Student: The target is the halobacterial output domain-containing protein from Haladaptatus, possibly a single domain of it: MKDHSYPPDVNIEPVFKQHYSQPPSMAVVSAMADALHQPATKIESLSNWTDPVALDSLFENTPEAISGPTVTFEYIGCRVTVSPDSLQIEPLTGDDHD

The starting antibody Fv, numbered sequentially along each chain, is: VH: QVQLQESGPGLVAPSQSLSITCTVSGFSLTSYFVNWVRQPPGKGLEWLGMIHYRGNTRYNSALKSRLSISKDNSKSQVFLKMNSLHTDDTARYYCARADPDDLAYWGQGTTLTVSS VL: DIVLTQSPASLSASVGETVTITCRASGNILAFLAWYQQKQGKSPQLLVYSADDLADGVPSRFSGSGSGTQYSLKINSLQPEDFGSYYCQHYYSQPPTFGGGTKLEIK

Tutor: Every structure and outcome here is a computed prediction, with no experiment to confirm it.

Student: Round one makes the replacements light S50T and light Y92A. What do the old residues touch, and what happens?

Tutor: Light S50 grazes target T41. Light Y92 rests against target P52 and V53 and hydrogen-bonds to D56 and the P52 backbone. The variant scores below the starting design, which remains our baseline, the best design so far. No reliable binding pose emerges. Losing the aromatic ring is a plausible cause, but the two replacements cannot be separated.

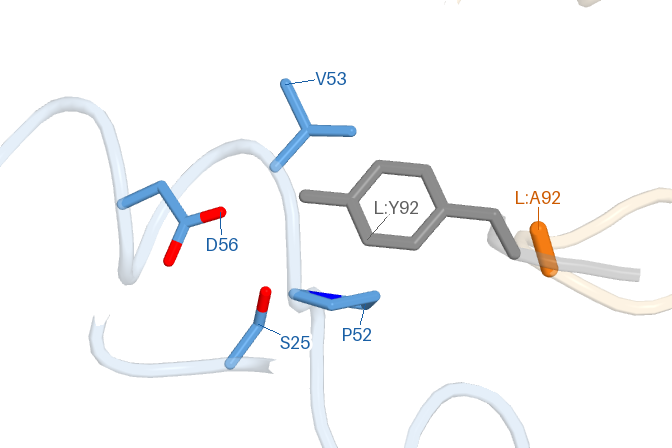
Light Y92A is shown with target S25, P52, V53 and D56, the old side chain in gray, the new in orange and the target residues in blue. These views use one predicted model apiece and draw its polar contacts as dashes; some don't hold up in repeat predictions, and the text doesn't count them.

Student: What about light S50D alone, at that glancing contact with target T41?

Tutor: It is predicted to impair binding, and the antibody's placement becomes uncertain. A carboxylate may be costly here if it sheds water without finding a positive partner.

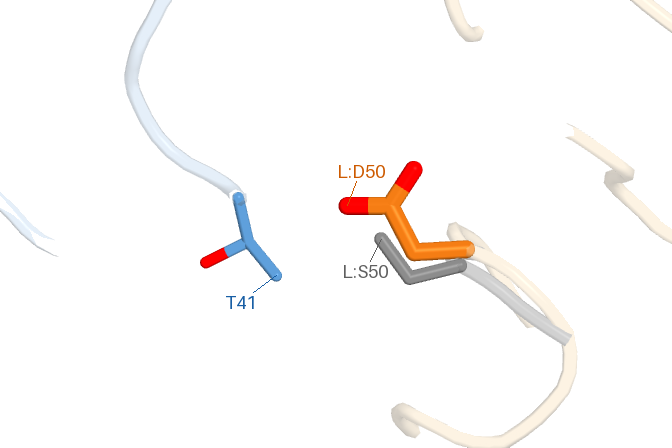
Light S50D, laid onto the baseline's pose, is shown with target T41.

Student: Round three tries heavy Y53N.

Tutor: Heavy Y53 lies against target E44 and hydrogen-bonds to it. With asparagine, the design scores far below the baseline. Its contacts cannot be read with confidence, but asparagine is probably too short to reproduce the tyrosine's bond and offers much less packing surface.

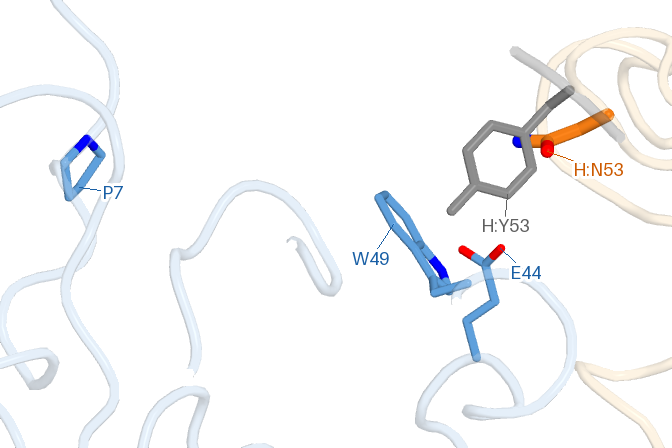
Heavy Y53N appears with target P7, E44 and W49.

Student: And heavy Y53T together with light L30N?

Tutor: Besides that tyrosine on target E44, this changes a leucine touching target P23 and M26. The pair is predicted to impair binding greatly, leaving no dependable pose. Shortening heavy Y53 could be enough to explain it, so we learn little about light position 30.

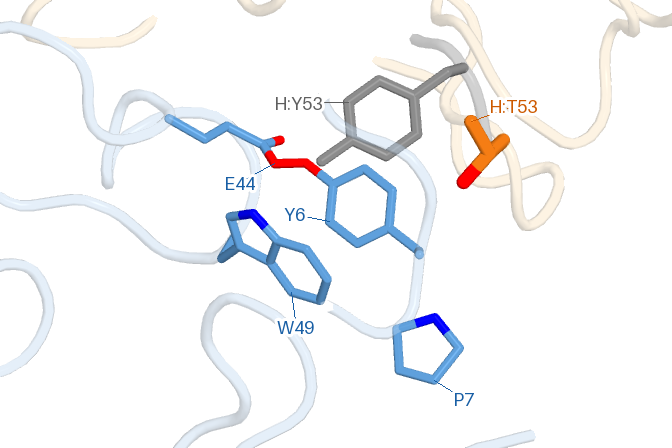
Heavy Y53T is drawn with target Y6, P7, E44 and W49.

Student: Round five combines heavy H52L and light D53N.

Tutor: Heavy H52 hydrogen-bonds to target E44 and nestles against E44, N48 and W49, while light D53 only brushes target T41. This variant scores far below the baseline and has no convincing placement. Leucine's side chain cannot hydrogen-bond, which makes the histidine's loss the likelier cause, though not an isolated one.

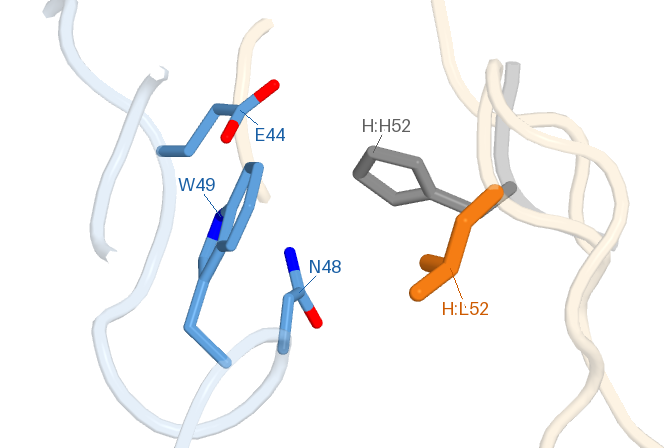
Heavy H52L is shown among target E44, N48 and W49.

Student: How do heavy R54Y and heavy D101L fare?

Tutor: Heavy R54 leans on target W49 and bonds to the N48 backbone. Heavy D101 contacts target E44 and S45, with hydrogen bonds to N48 and the S45 backbone. Replacing both is predicted to impair binding severely. The new geometry is unresolved, but giving up polar contacts in two loops at once may be the cost.

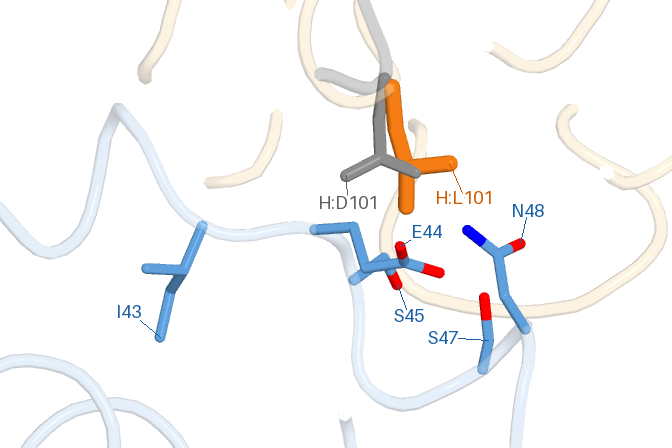
Heavy D101L, laid onto the baseline's pose, appears with target I43, E44, S45, S47 and N48.

Student: Round seven pairs heavy T30I with light S50D.

Tutor: Heavy T30 has no consistent target contact, and light S50 skims target T41. The result scores far below the baseline, without a trustworthy pose. Light S50D alone costs less, so the isoleucine seems to add a penalty that the contacts do not explain.

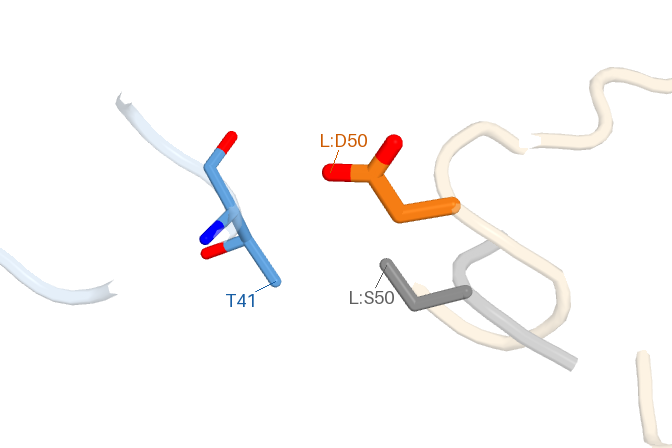
Light S50D is drawn beside target T41.

Student: What happens with heavy T30N and light Y92F?

Tutor: Heavy T30 has no steady partner, whereas light Y92 touches target P52, V53 and D56. The design scores about level with the baseline, and neither replacement is kept. Heavy N30 likewise finds no steady partner, and light F92 stays against target P52 without the hydrogen bonds or the V53 contact. Taken with round one, this suggests that the ring matters more than its hydroxyl.

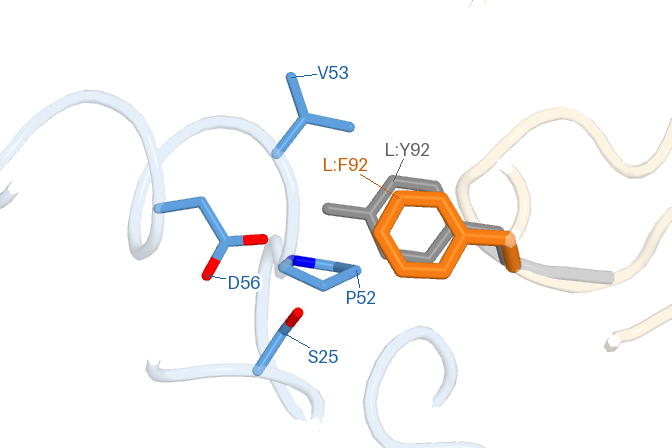
Light Y92F appears with target S25, P52, V53 and D56.

Student: Round nine brings heavy P100E and light L30V.

Tutor: Heavy P100 lies along the target loop from T41 to E44, and light L30 meets target P23 and M26. Together the replacements are predicted to impair binding sharply. No clear pose results. Glutamate might loosen the binder loop and bring negative charge near target E44, although the valine could also contribute.

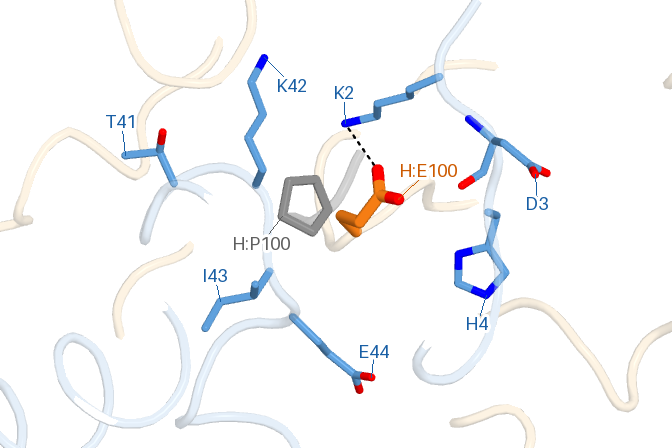
Heavy P100E is shown with target K2 to H4 and T41 to E44.

Student: And heavy H52Q by itself, at the histidine touching target E44, N48 and W49?

Tutor: That scores below the baseline, with the new contacts uncertain. Glutamine can still donate hydrogen bonds, so polarity alone seems insufficient. The flat, compact histidine ring may supply bonding and packing together.

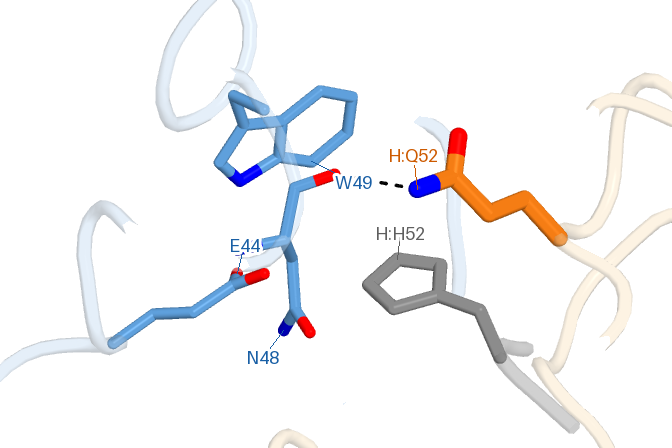
Heavy H52Q is drawn with target E44, N48 and W49.

Student: Round eleven joins heavy S31H to heavy P100E.

Tutor: Heavy S31 just reaches target Y6, and the proline lines target T41 to E44. The pair scores far below the baseline and cannot be placed reliably. Two large losses now share heavy P100E, which points to it without isolating it.

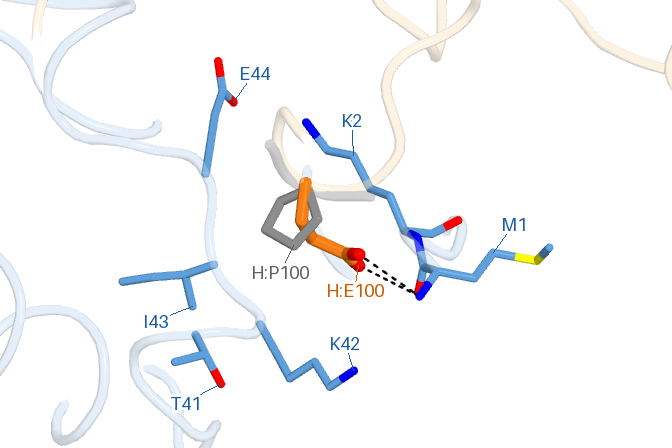
Heavy P100E appears with target M1, K2 and T41 to E44.

Student: What of heavy Y53R with heavy R54I?

Tutor: The tyrosine bonds to target E44, and the original arginine contacts target W49 and the N48 backbone. This combination is predicted to impair binding. Heavy R53 forms a salt bridge with target E44, while heavy I54 still touches W49 but loses the backbone bond. Apparently the charge pair does not make up for the ring and bond given up.

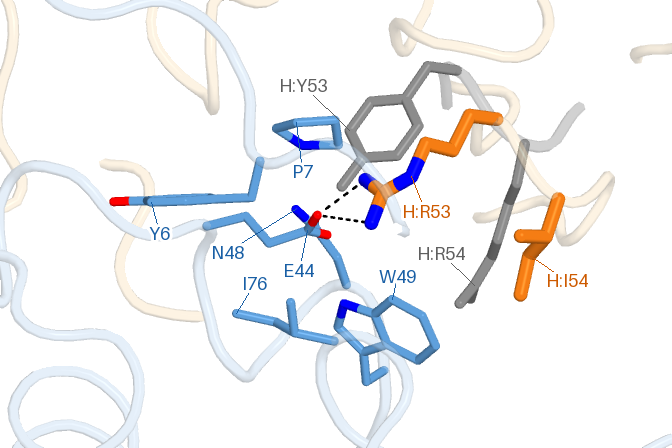
Heavy Y53R and R54I are shown with target Y6, P7, E44, N48, W49 and I76.

Student: Round thirteen tries heavy F33Y and light S93P.

Tutor: Heavy F33 sits against target N48, and light S93 lightly touches target S47, P52 and V53. The variant scores far below the baseline, with no credible pose. The added hydroxyl may crowd the interface, or proline may distort the loop carrying light Y92.

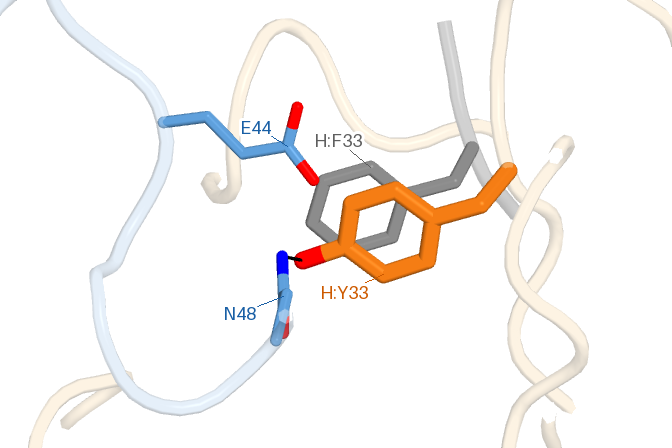
Heavy F33Y is drawn with target E44 and N48.

Student: How about heavy Y53F and heavy N56D?

Tutor: Heavy Y53 hydrogen-bonds to target E44, and heavy N56 grazes target N48. These replacements are predicted to impair binding greatly. The arrangement is uncertain, but phenylalanine lacks the bonding hydroxyl, and aspartate adds negative charge to a loop facing a glutamate. Either could matter.

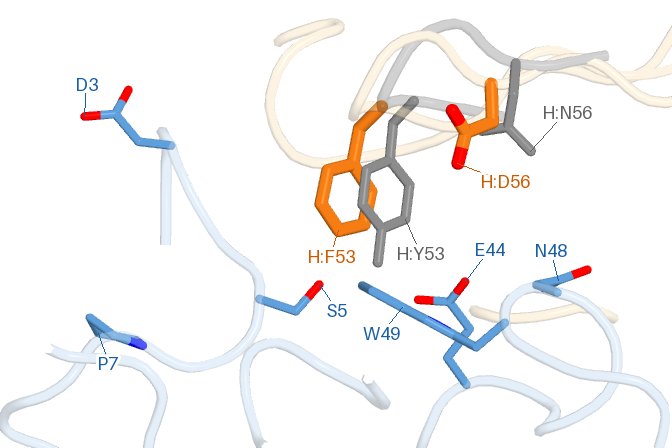
Heavy Y53F and N56D appear with target D3, S5, P7, E44, N48 and W49.

Student: Round fifteen is heavy F33N alone, replacing the ring against target N48.

Tutor: It scores above the baseline and is carried forward. Heavy N33 only brushes target E44 and N48. Elsewhere, heavy P100 gains contact with target Y6, and heavy R97 forms a salt bridge with target D3, though heavy D99 brings a like charge close to D3. A smaller, polar residue may suit this polar patch and let neighboring loops settle differently.

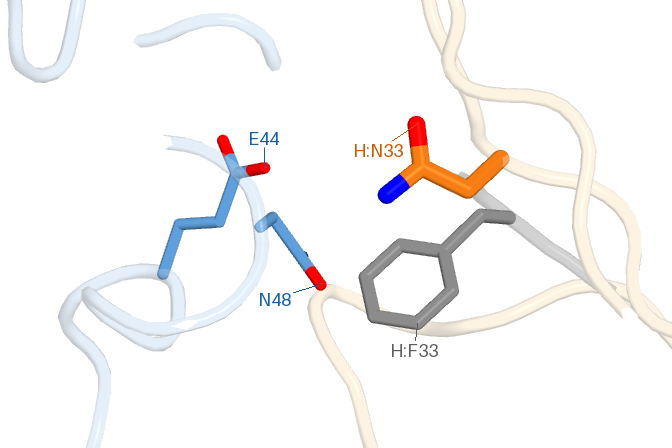
Heavy F33N is shown with target E44 and N48.

Student: On that new baseline, what do light L30G and light S50T do?

Tutor: Here light L30 rests on target M26, while light S50 touches target T41 and bonds to its backbone. The pair is predicted to improve binding, and both join the baseline. Light G30 scarcely reaches target M26, light T50 lies against T41 without the bond, and light Q94 gains a hydrogen bond to target S47. The recent heavy-chain contacts with target D3 and Y6 disappear, including the like-charge pairing. With such mixed changes, the contacts do not clearly explain the gain.

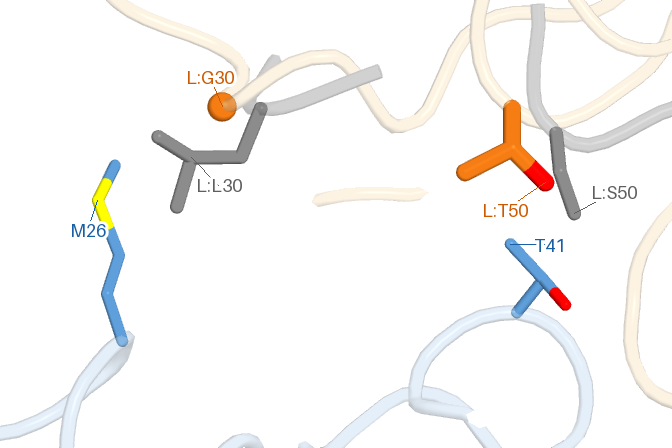
Light S50T and L30G are drawn with target M26 and T41.

Student: Round seventeen makes heavy Y32L and heavy P100Y.

Tutor: In this baseline, heavy Y32 has no stable contact and heavy P100 touches target E44. The variant scores far below it. Heavy L32 meets target H4, and heavy Y100 touches K2, H4 and K42, bonding to H4 through its own backbone. Heavy N33 gains a bond to target E44 and light Y49 reaches T41, but heavy D101 loses its packing against E44. Added contacts need not help: losing proline's rigidity may outweigh them.

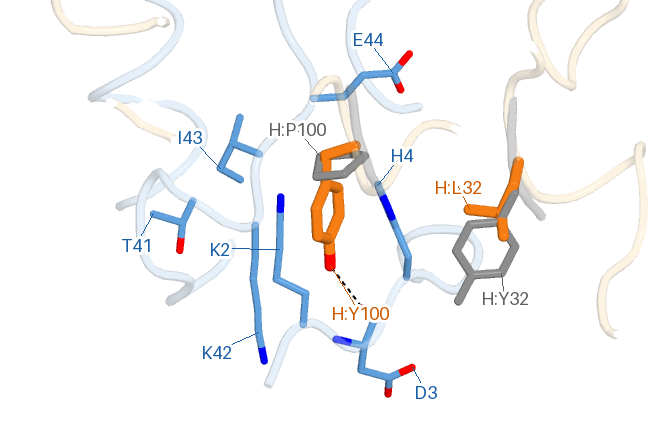
Heavy P100Y and Y32L appear with target K2 to H4 and T41 to E44.

Student: And heavy D101N with light G30M?

Tutor: Heavy D101 lies against target E44 and S45 and bonds to N48 and the S45 backbone, while light G30 hardly meets target M26. This design scores above the baseline and replaces it. Heavy N101 trades the N48 bond for one to the target I43 backbone, keeping its other contacts, and heavy N33 bonds to E44. Light M30 and light F32 both press against target M26. The neutral amide can donate to a backbone carbonyl and may ease repulsion from target E44, while methionine adds nonpolar contact. Either replacement could drive the gain.

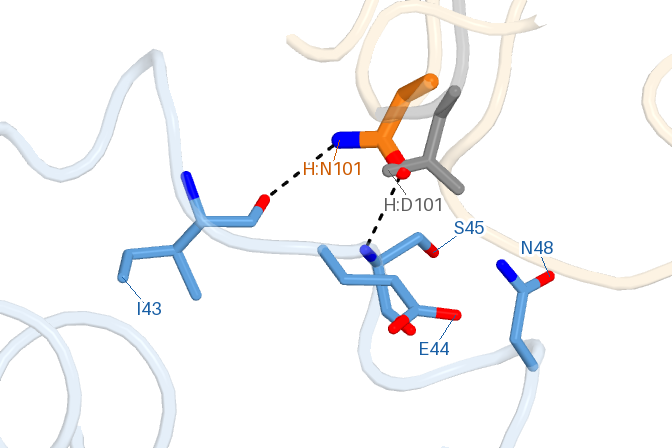
Heavy D101N is shown with target I43, E44, S45 and N48.

Student: Which design comes out best overall?

Tutor: That one, carrying heavy F33N and D101N with light L30M and S50T. It scores far above the start, and its predicted interface is moderately confident. Its sequence is: VH: QVQLQESGPGLVAPSQSLSITCTVSGFSLTSYNVNWVRQPPGKGLEWLGMIHYRGNTRYNSALKSRLSISKDNSKSQVFLKMNSLHTDDTARYYCARADPNDLAYWGQGTTLTVSS VL: DIVLTQSPASLSASVGETVTITCRASGNIMAFLAWYQQKQGKSPQLLVYTADDLADGVPSRFSGSGSGTQYSLKINSLQPEDFGSYYCQHYYSQPPTFGGGTKLEIK

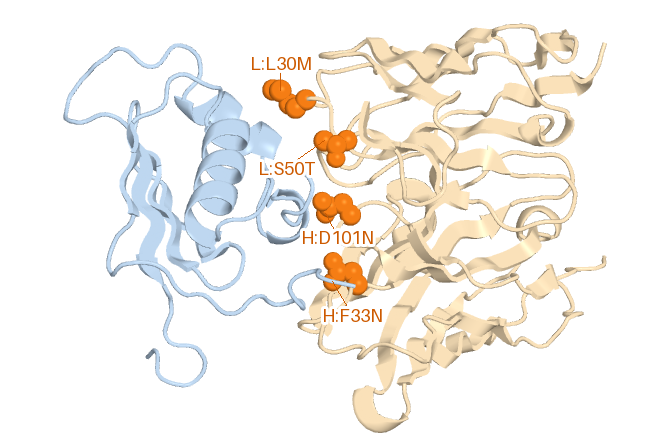
The whole final complex shows the target in pale blue, the binder in pale orange and the side chains that differ from the start as orange spheres.

Student: So what does this target want from a binder?

Tutor: The predictions favor hydrogen-bond donors around the target stretch from I43 to W49. Heavy N33, H52 and Y53 all bond to target E44, and heavy N101 bonds to the backbone on either side. That suggests small neutral amides at heavy 33 and 101, polar rings at 52 and 53, and proline at 100. Nearby, heavy R54 lies on target W49 and pairs with E74, while heavy R58 and light Q94 engage target S47 and N48.

On the light chain, they favor an aromatic ring at 92 against target P52 and a small uncharged residue at 50 beside T41. Methionine at light 30 fits against target M26, though glycine also appears in an improved design.

They argue against acidic residues at light 50 and probably heavy 100, bulky rings at heavy 33 or 100, and replacing heavy H52 or Y53. Because many replacements come in pairs, the firmest lessons are those isolated at heavy 33, 52 and 53 and at light 50.